# Mutations in a nanobody against a DUF1772-domain-containing protein

The target was a DUF1772-domain-containing protein from Mortierellaceae, or possibly one domain of it.

Target sequence: MVGKSLTVASIGLFAGVALSYNSIIMPSLRKISSQNALPVWAHSYNVGKKFQVGFILTSLVTGVSVYSRTENPYYLAGSLIMTSIIPYTLAFIMPVNNTLLSILDGKKSDSNIERLLTKWDQLHFGRTLMGVAAFGLVLFGELS

Starting nanobody, numbered sequentially along the chain: EVQLVESGGGLVQAGGSLRLSCVASGITVGTSDLAWYRQPPGNERDWVATIWGILIGYADSVKGRFTVSRDNAKNTLYLQMNSLEPEDTATYYCWDDKNEIWGQGTLVTVSS

Co-folded model of the target and the binder:
């Protein structure tokens, strides 16, 4: 019971936080200048990634554990989707993060902030979809 | 050698439409990250729109009015500009992010 609850909760919290970036945080940042939006994005990203990594790791450990005890394939599938978020981030989002942080440090021109934040938001939506899909799978696994 | 050639600029009345073209050579438009920028008279270049693979992004100032697309057979990037406003007057540039190459630009003038 504890392992199932932790798996569902960690994935659900990940999906909720991820969705809040697409639905609340990034649209709110478009209401201010790009120059002011960038440091706010950087702070929220640095804080938010700590929670999201914790949820991914929790869901991996507990989801695999539940699968090994119950043979419920939905927990394994959910854990695999959550783990796939890491290589997706490294391949597609980290280059955008690094460029945005270089602009914040004054190492690159700030003319691309709006473009890069837009790219980030769209790429991040891929992580949101992965989280929501994983959440649906483990919820379905609970009901079946 | 990477080259980007813009065309389709001209004079148009407010509310009108234009389609800009960017013909590429030395790269494949279908697999490249390409963007449109514009430089209003006396101002800095501003981002307009970008294609990133299957994803498309627009600056808020043009969203809903401009559409970017590509034709892989012609290796061409397009910018369809509708509901043009005098504030859209600028030289429009095609940009290849990977190679950091600009086109020569095409002037768009929107009269009121």
């Amino acid at each position: 019971m504890v392992g199932k609850s932790l798996t569902v909760a960690s994935i659900g919290l990940f999906a909720g936080v991820a969705l809040s970036y697409n639905s609340i945080i990034m649209p709110s940042l478009r209401k201010i200048s790009s120059q002011n939006a960038l440091p706010v994005w950087a702070h929220s990203y640095n804080v938010g990634k700590k929670f999201q990594v914790g949820f991914i790791l929790t869901s991996l450990v507990t989801g695999v554990s539940v699968y090994s005890r119950t043979e419920n394939p939905y927990y394994l599938a959910g854990s695999l989707i959550m783990t796939s978020i890491i290589p997706y981030t490294l391949a597609f989002i980290m280059p955008v993060n690094n460029t945005l942080l270089s602009i914040l440090d004054g190492k690159k021109s700030d003319s691309n902030i709006e473009r890069l934040l837009t790219k980030w938001d769209q790429l991040h939506f891929g992580r949101t979809l992965m989280g929501v899909a994983a959440f649906g799978l483990v919820l379905f696994g609970e009901l079946s | 050698e990477v080259q980007l050639v813009e065309s389709g600029g001209g004079l148009v009345q407010a509310g009108g439409s234009l389609r800009l073209s960017c013909v590429a050579s030395g790269i494949t438009v279908g697999t490249s990250d390409l963007a449109w920028y514009r430089q209003p008279p006396g101002n800095e270049r501003d981002w307009v729109a970008t294609i990133w693979g299957i994803l498309i992004g627009y600056a808020d100032s043009v969203k809903g009015r401009f559409t970017v697309s590509r034709d892989n057979a012609k290796n061409t990037l397009y910018l369809q500009m509708n509901s043009l406003e005098p504030e859209d007057t600028a030289t429009y540039y095609c940009w290849d992010d990977k190679n950091e190459i600009w086109g020569q630009g095409t002037l768009v003038t929107v009269s009121s």

Every structure described here, and every gain, loss or lack of change in binding, was computed rather than measured.

Step 1. The binder mutations Y58N, A59R and D97E together left the predicted hold on the target about the same. In CDR2, N58 kept the backbone hydrogen bond to target R30, and R59 formed a salt bridge with target E114, which alanine had only grazed. In CDR3, the longer E97 paired with target K119 as well as R115. The added salt bridges brought no clear net gain, and the starting design was kept.

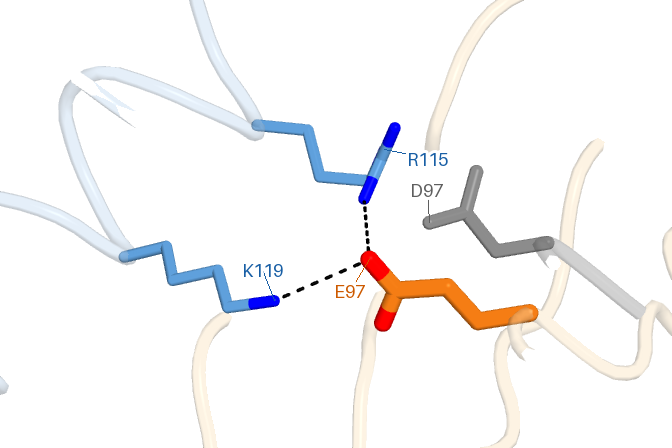
D97E, with the old side chain in gray, the new one in orange, and target R115 and K119 in blue. Each close-up shows one of several predicted models, with close polar atoms joined by dashes; the discussion ignores those that don't recur across predictions.

Step 2. Under D97R, predicted binding was severely impaired. The binder's aspartate had formed a salt bridge with target R115, whereas the arginine variant could not be placed reliably on the target. Reversing the charge probably turned attraction into repulsion, and the mutation was dropped.

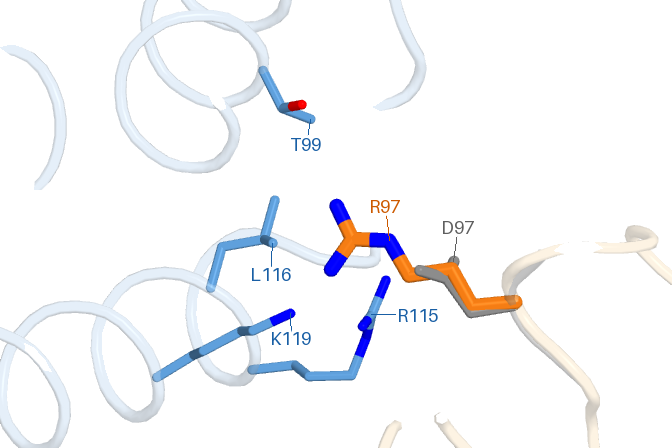
D97R laid onto the earlier design's pose, with target T99, R115, L116 and K119.

Step 3. The T50Q mutation in CDR2 helped predicted binding. Threonine had scarcely reached target R115, while glutamine packed against it. The longer, uncharged side chain probably filled space beside the arginine without repelling it. This variant became the best design so far.

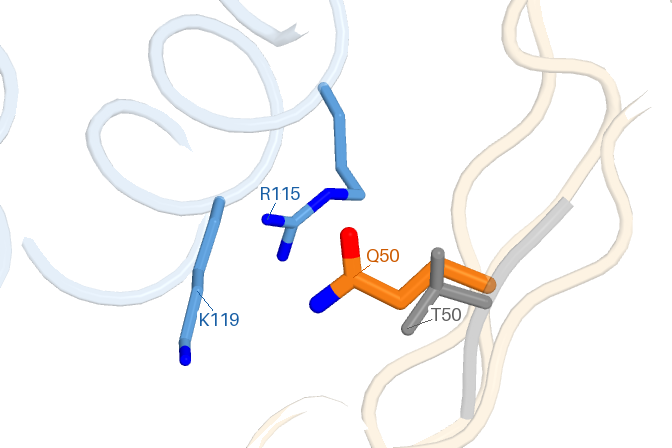
T50Q with target R115 and K119.

Step 4. The variant carrying W52F, L55W and N99K was predicted to bind more tightly than the best design so far. In CDR2, F52 retained tryptophan's packing against target K119 and L123 and also touched Q122. W55 lay against target Q122, as leucine had, and extended to F125. K99, in CDR3, made no steady contact, like the asparagine before it. Elsewhere, binder Q50 gained a hydrogen bond to the backbone of target R115. Broader aromatic packing was a plausible cause, although this step did not separate the mutations. All three were carried forward.

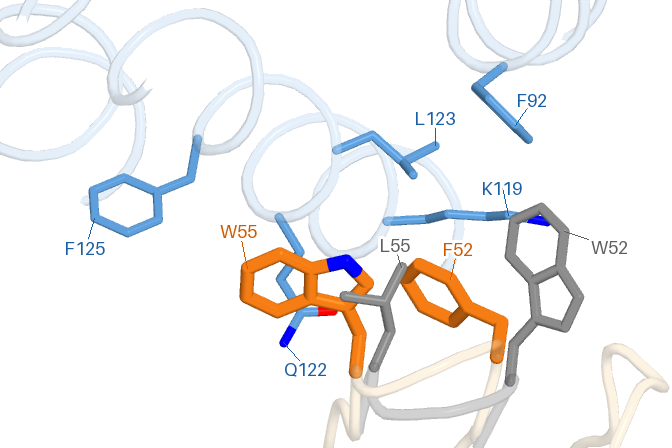
W52F and L55W with target F92, K119, Q122, L123 and F125.

Step 5. With Y58K, A59S and D97Q, the modelled hold on the target was looser. Binder position 58 lost its backbone hydrogen bond to target R30, while S59 gained a hydrogen bond to target E114. D97, which by now formed salt bridges with both target R115 and K119, gave way to a neutral amide that only hydrogen-bonded to them. The lost charge may have mattered, but so may the other mutations. None was kept.

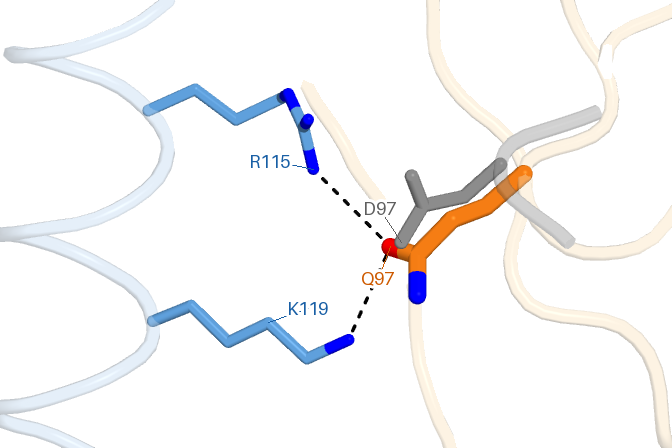
D97Q with target R115 and K119.

Step 6. Under A35P, I56L and D97Y, computed binding was impaired. P35, in CDR1, packed against target R115, which alanine had only brushed, and L56 preserved the backbone hydrogen bond to target Q122. Y97 gave up the aspartate's salt bridges and hardly met R115. Binder D33 gained a salt bridge to that arginine, while binder Q50 lost its hydrogen bond to it. Removal of the acid at 97 was again a likely, though not isolated, cause, and the set was discarded.

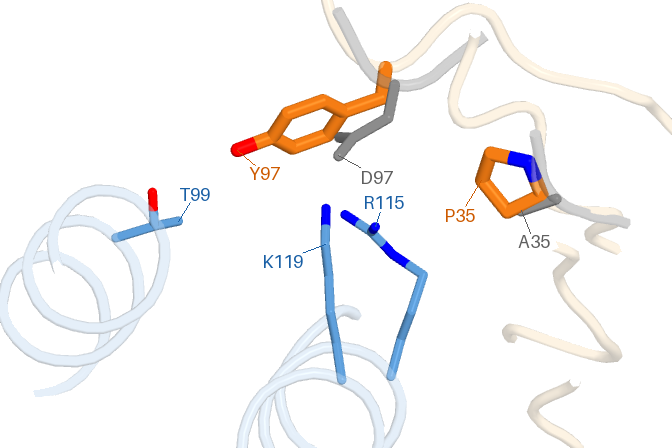
D97Y and A35P with target T99, R115 and K119.

Step 7. The Q50K mutation hurt predicted binding badly. Glutamine had rested against target R115 and hydrogen-bonded to its backbone, but with lysine no dependable binding arrangement emerged. A positive charge was probably unwelcome so near target R115 and K119, and glutamine stayed.

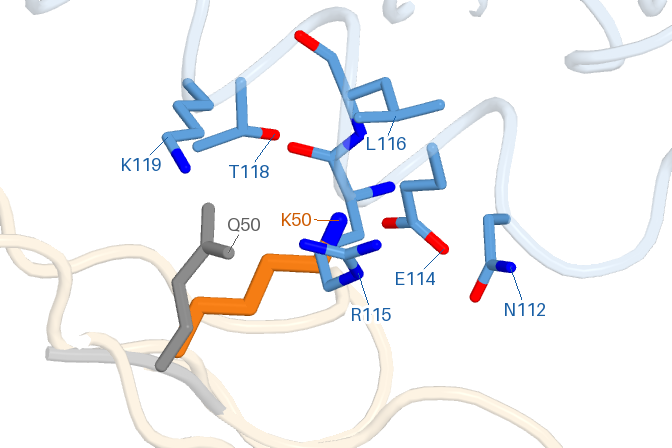
Q50K laid onto the earlier design's pose, with target N112, E114, R115, L116, T118 and K119.

Step 8. The D33F variant was predicted to bind far less tightly than the best design so far. The CDR1 aspartate had formed a salt bridge with target K119, and with phenylalanine there the binder's position became uncertain. Loss of the charge pair, the bulk of the ring, or both could have been responsible. The aspartate was retained.

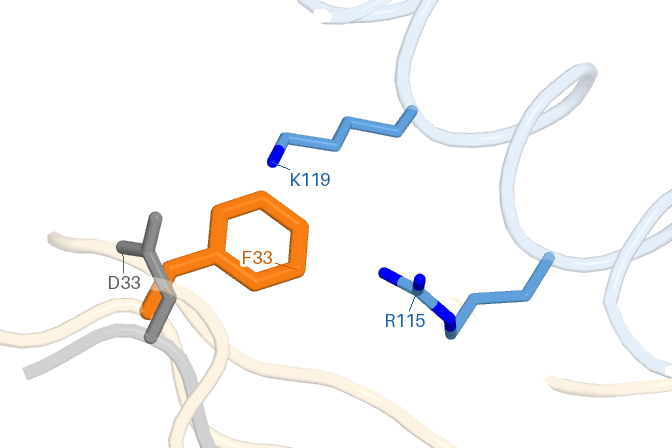
D33F with target R115 and K119.

Step 9. With Q50H, the predicted hold on the target became much tighter. Histidine gave up glutamine's hydrogen bond to the backbone of target R115 but still packed against that residue, and it added packing against target T118 and K119 and a hydrogen bond to Q122. Binder F52 lost its contact with Q122. The compact, polar and largely uncharged ring seemed well suited to spanning successive turns of the target helix. This variant became the best design so far.

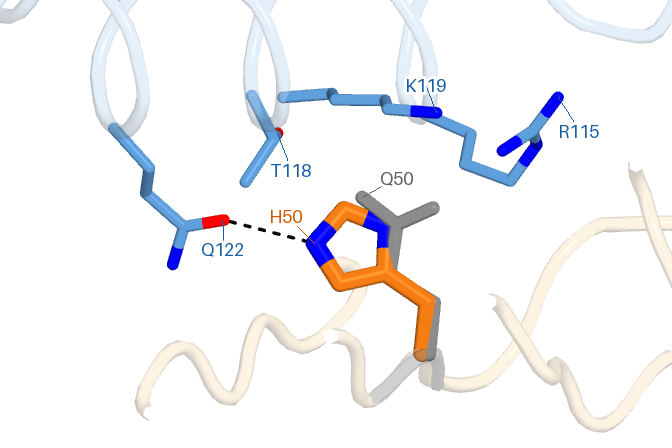
Q50H with target R115, T118, K119 and Q122.

Step 10. Under I56M, predicted binding was essentially preserved. Both residues at this CDR2 position hydrogen-bonded to target Q122 through the backbone, which probably explained why exchanging one hydrophobic side chain for another mattered little. Isoleucine was kept.

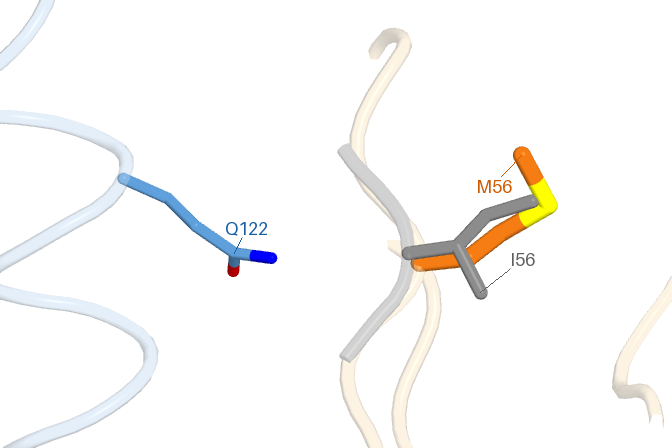
I56M with target Q122.

Step 11. The W55S mutation greatly hurt modelled binding. Serine still touched target Q122 but lost tryptophan's packing against target F125. This suggested that the large ring supplied valuable nonpolar contact that a small polar side chain could not replace. Tryptophan stayed.

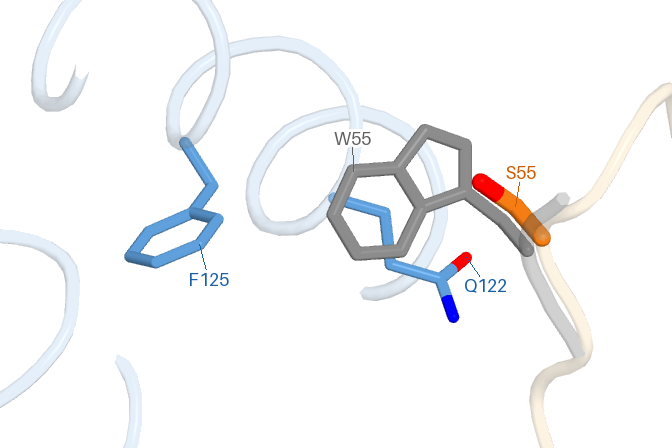
W55S with target Q122 and F125.

Step 12. The variant with D33E, F52W and W55F was predicted to bind about as tightly as the best design so far. E33 kept the salt bridges to target R115 and K119 and added packing against K119. W52 kept the contacts with target K119 and L123 and gained both packing and a hydrogen bond with Q122, whereas F55 touched Q122 but fell short of target F125. Binder D60 gained contact with target R30, and binder H50 lost its packing against R115. Gains and losses may have cancelled, and the set was not adopted.

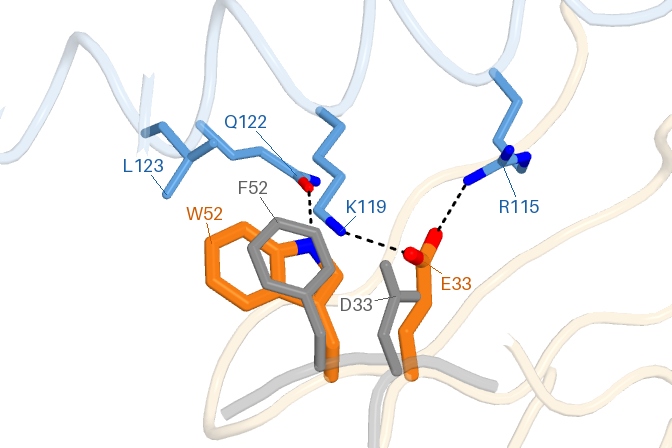
F52W and D33E with target R115, K119, Q122 and L123.

Step 13. With H50Y, the computed hold on the target was much looser. Tyrosine kept histidine's contacts with target T118, K119 and Q122 but lost R115. Binder F52 left target K119 and L123 for F92, and binder W55 gained contact with target L123. The larger ring appeared to disturb the packing of its neighbours, and histidine was retained.

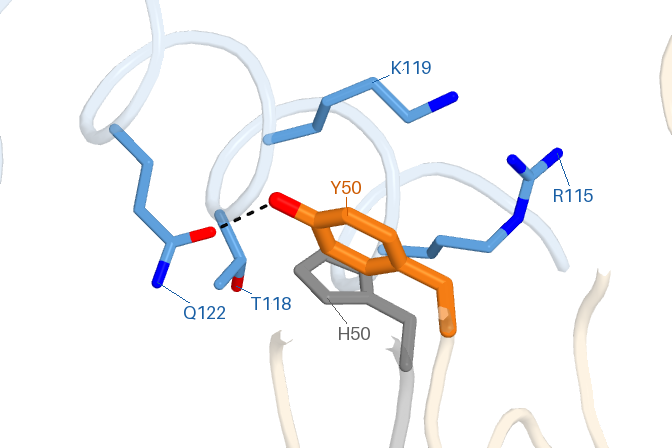
H50Y with target R115, T118, K119 and Q122.

Step 14. Under I56P, predicted binding was impaired. The backbone hydrogen bond to target Q122 persisted, so the contacts did not explain the loss. Proline may have constrained CDR2 in a way that methionine had not. It was not carried forward.

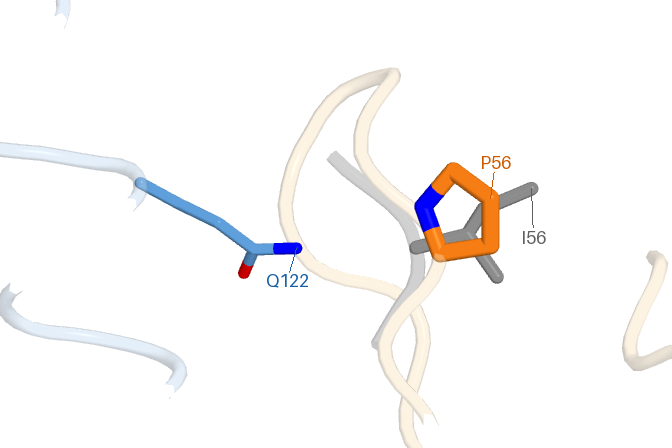
I56P with target Q122.

Step 15. The combination of D33V, G57D and Y58F hurt predicted binding severely. Beforehand, binder D33 had paired with target R115 and K119, while G57 had only skimmed target T118 and Q122, and Y58 target E114. The variant could not be positioned with confidence. Removing the acid at 33 was a plausible cause, in line with D33F, although the CDR2 mutations could also have contributed. All three were discarded.

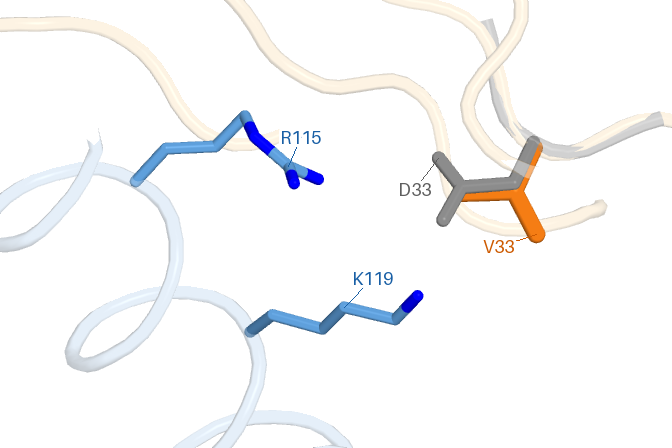
D33V laid onto the earlier design's pose, with target R115 and K119.

The best design overall was the one from step 9, which differed from the start by T50H, W52F, L55W and N99K. It was predicted to bind far better than the starting nanobody, and its interface was modelled with confidence.

Final sequence: EVQLVESGGGLVQAGGSLRLSCVASGITVGTSDLAWYRQPPGNERDWVAHIFGIWIGYADSVKGRFTVSRDNAKNTLYLQMNSLEPEDTATYYCWDDKKEIWGQGTLVTVSS

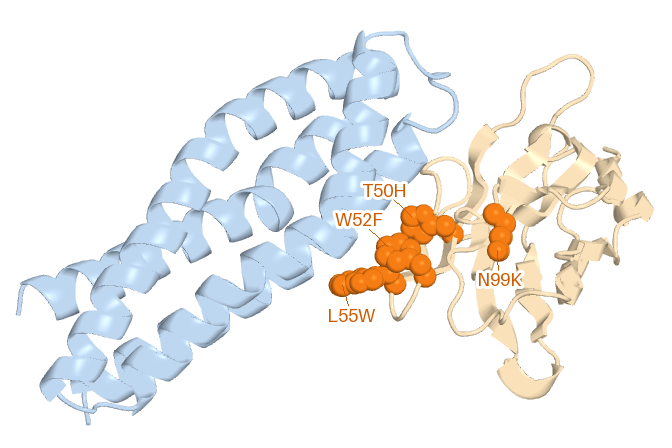
The whole final complex, with the target in pale blue, the binder in pale orange, and the side chains that differ from the start as orange spheres.

The predictions favored a binder that met the target's helical stretch from E114 to F125 with acids at its basic residues and rings along the adjoining surface. Binder positions 33 and 97 were best kept acidic, to pair with target R115 and K119. Aspartate served at both, and glutamate was tolerated at each alongside other mutations. At position 50, histidine fared best, and glutamine did better than threonine. An aromatic residue at 52 covered target K119 and L123, and tryptophan at 55 reached target F125. Position 56 bonded through its backbone and accepted isoleucine or methionine. The binder's framework residues Y37, W47 and D60 also contacted the target, between N112 and T118, but were never varied, and nothing showed that K99 contributed.

The predictions disfavored a positive charge at binder position 50 or 97, the larger tyrosine ring at 50, serine at 55 and proline at 56. Every variant that removed the acid at 33 or 97 was also predicted to bind less well.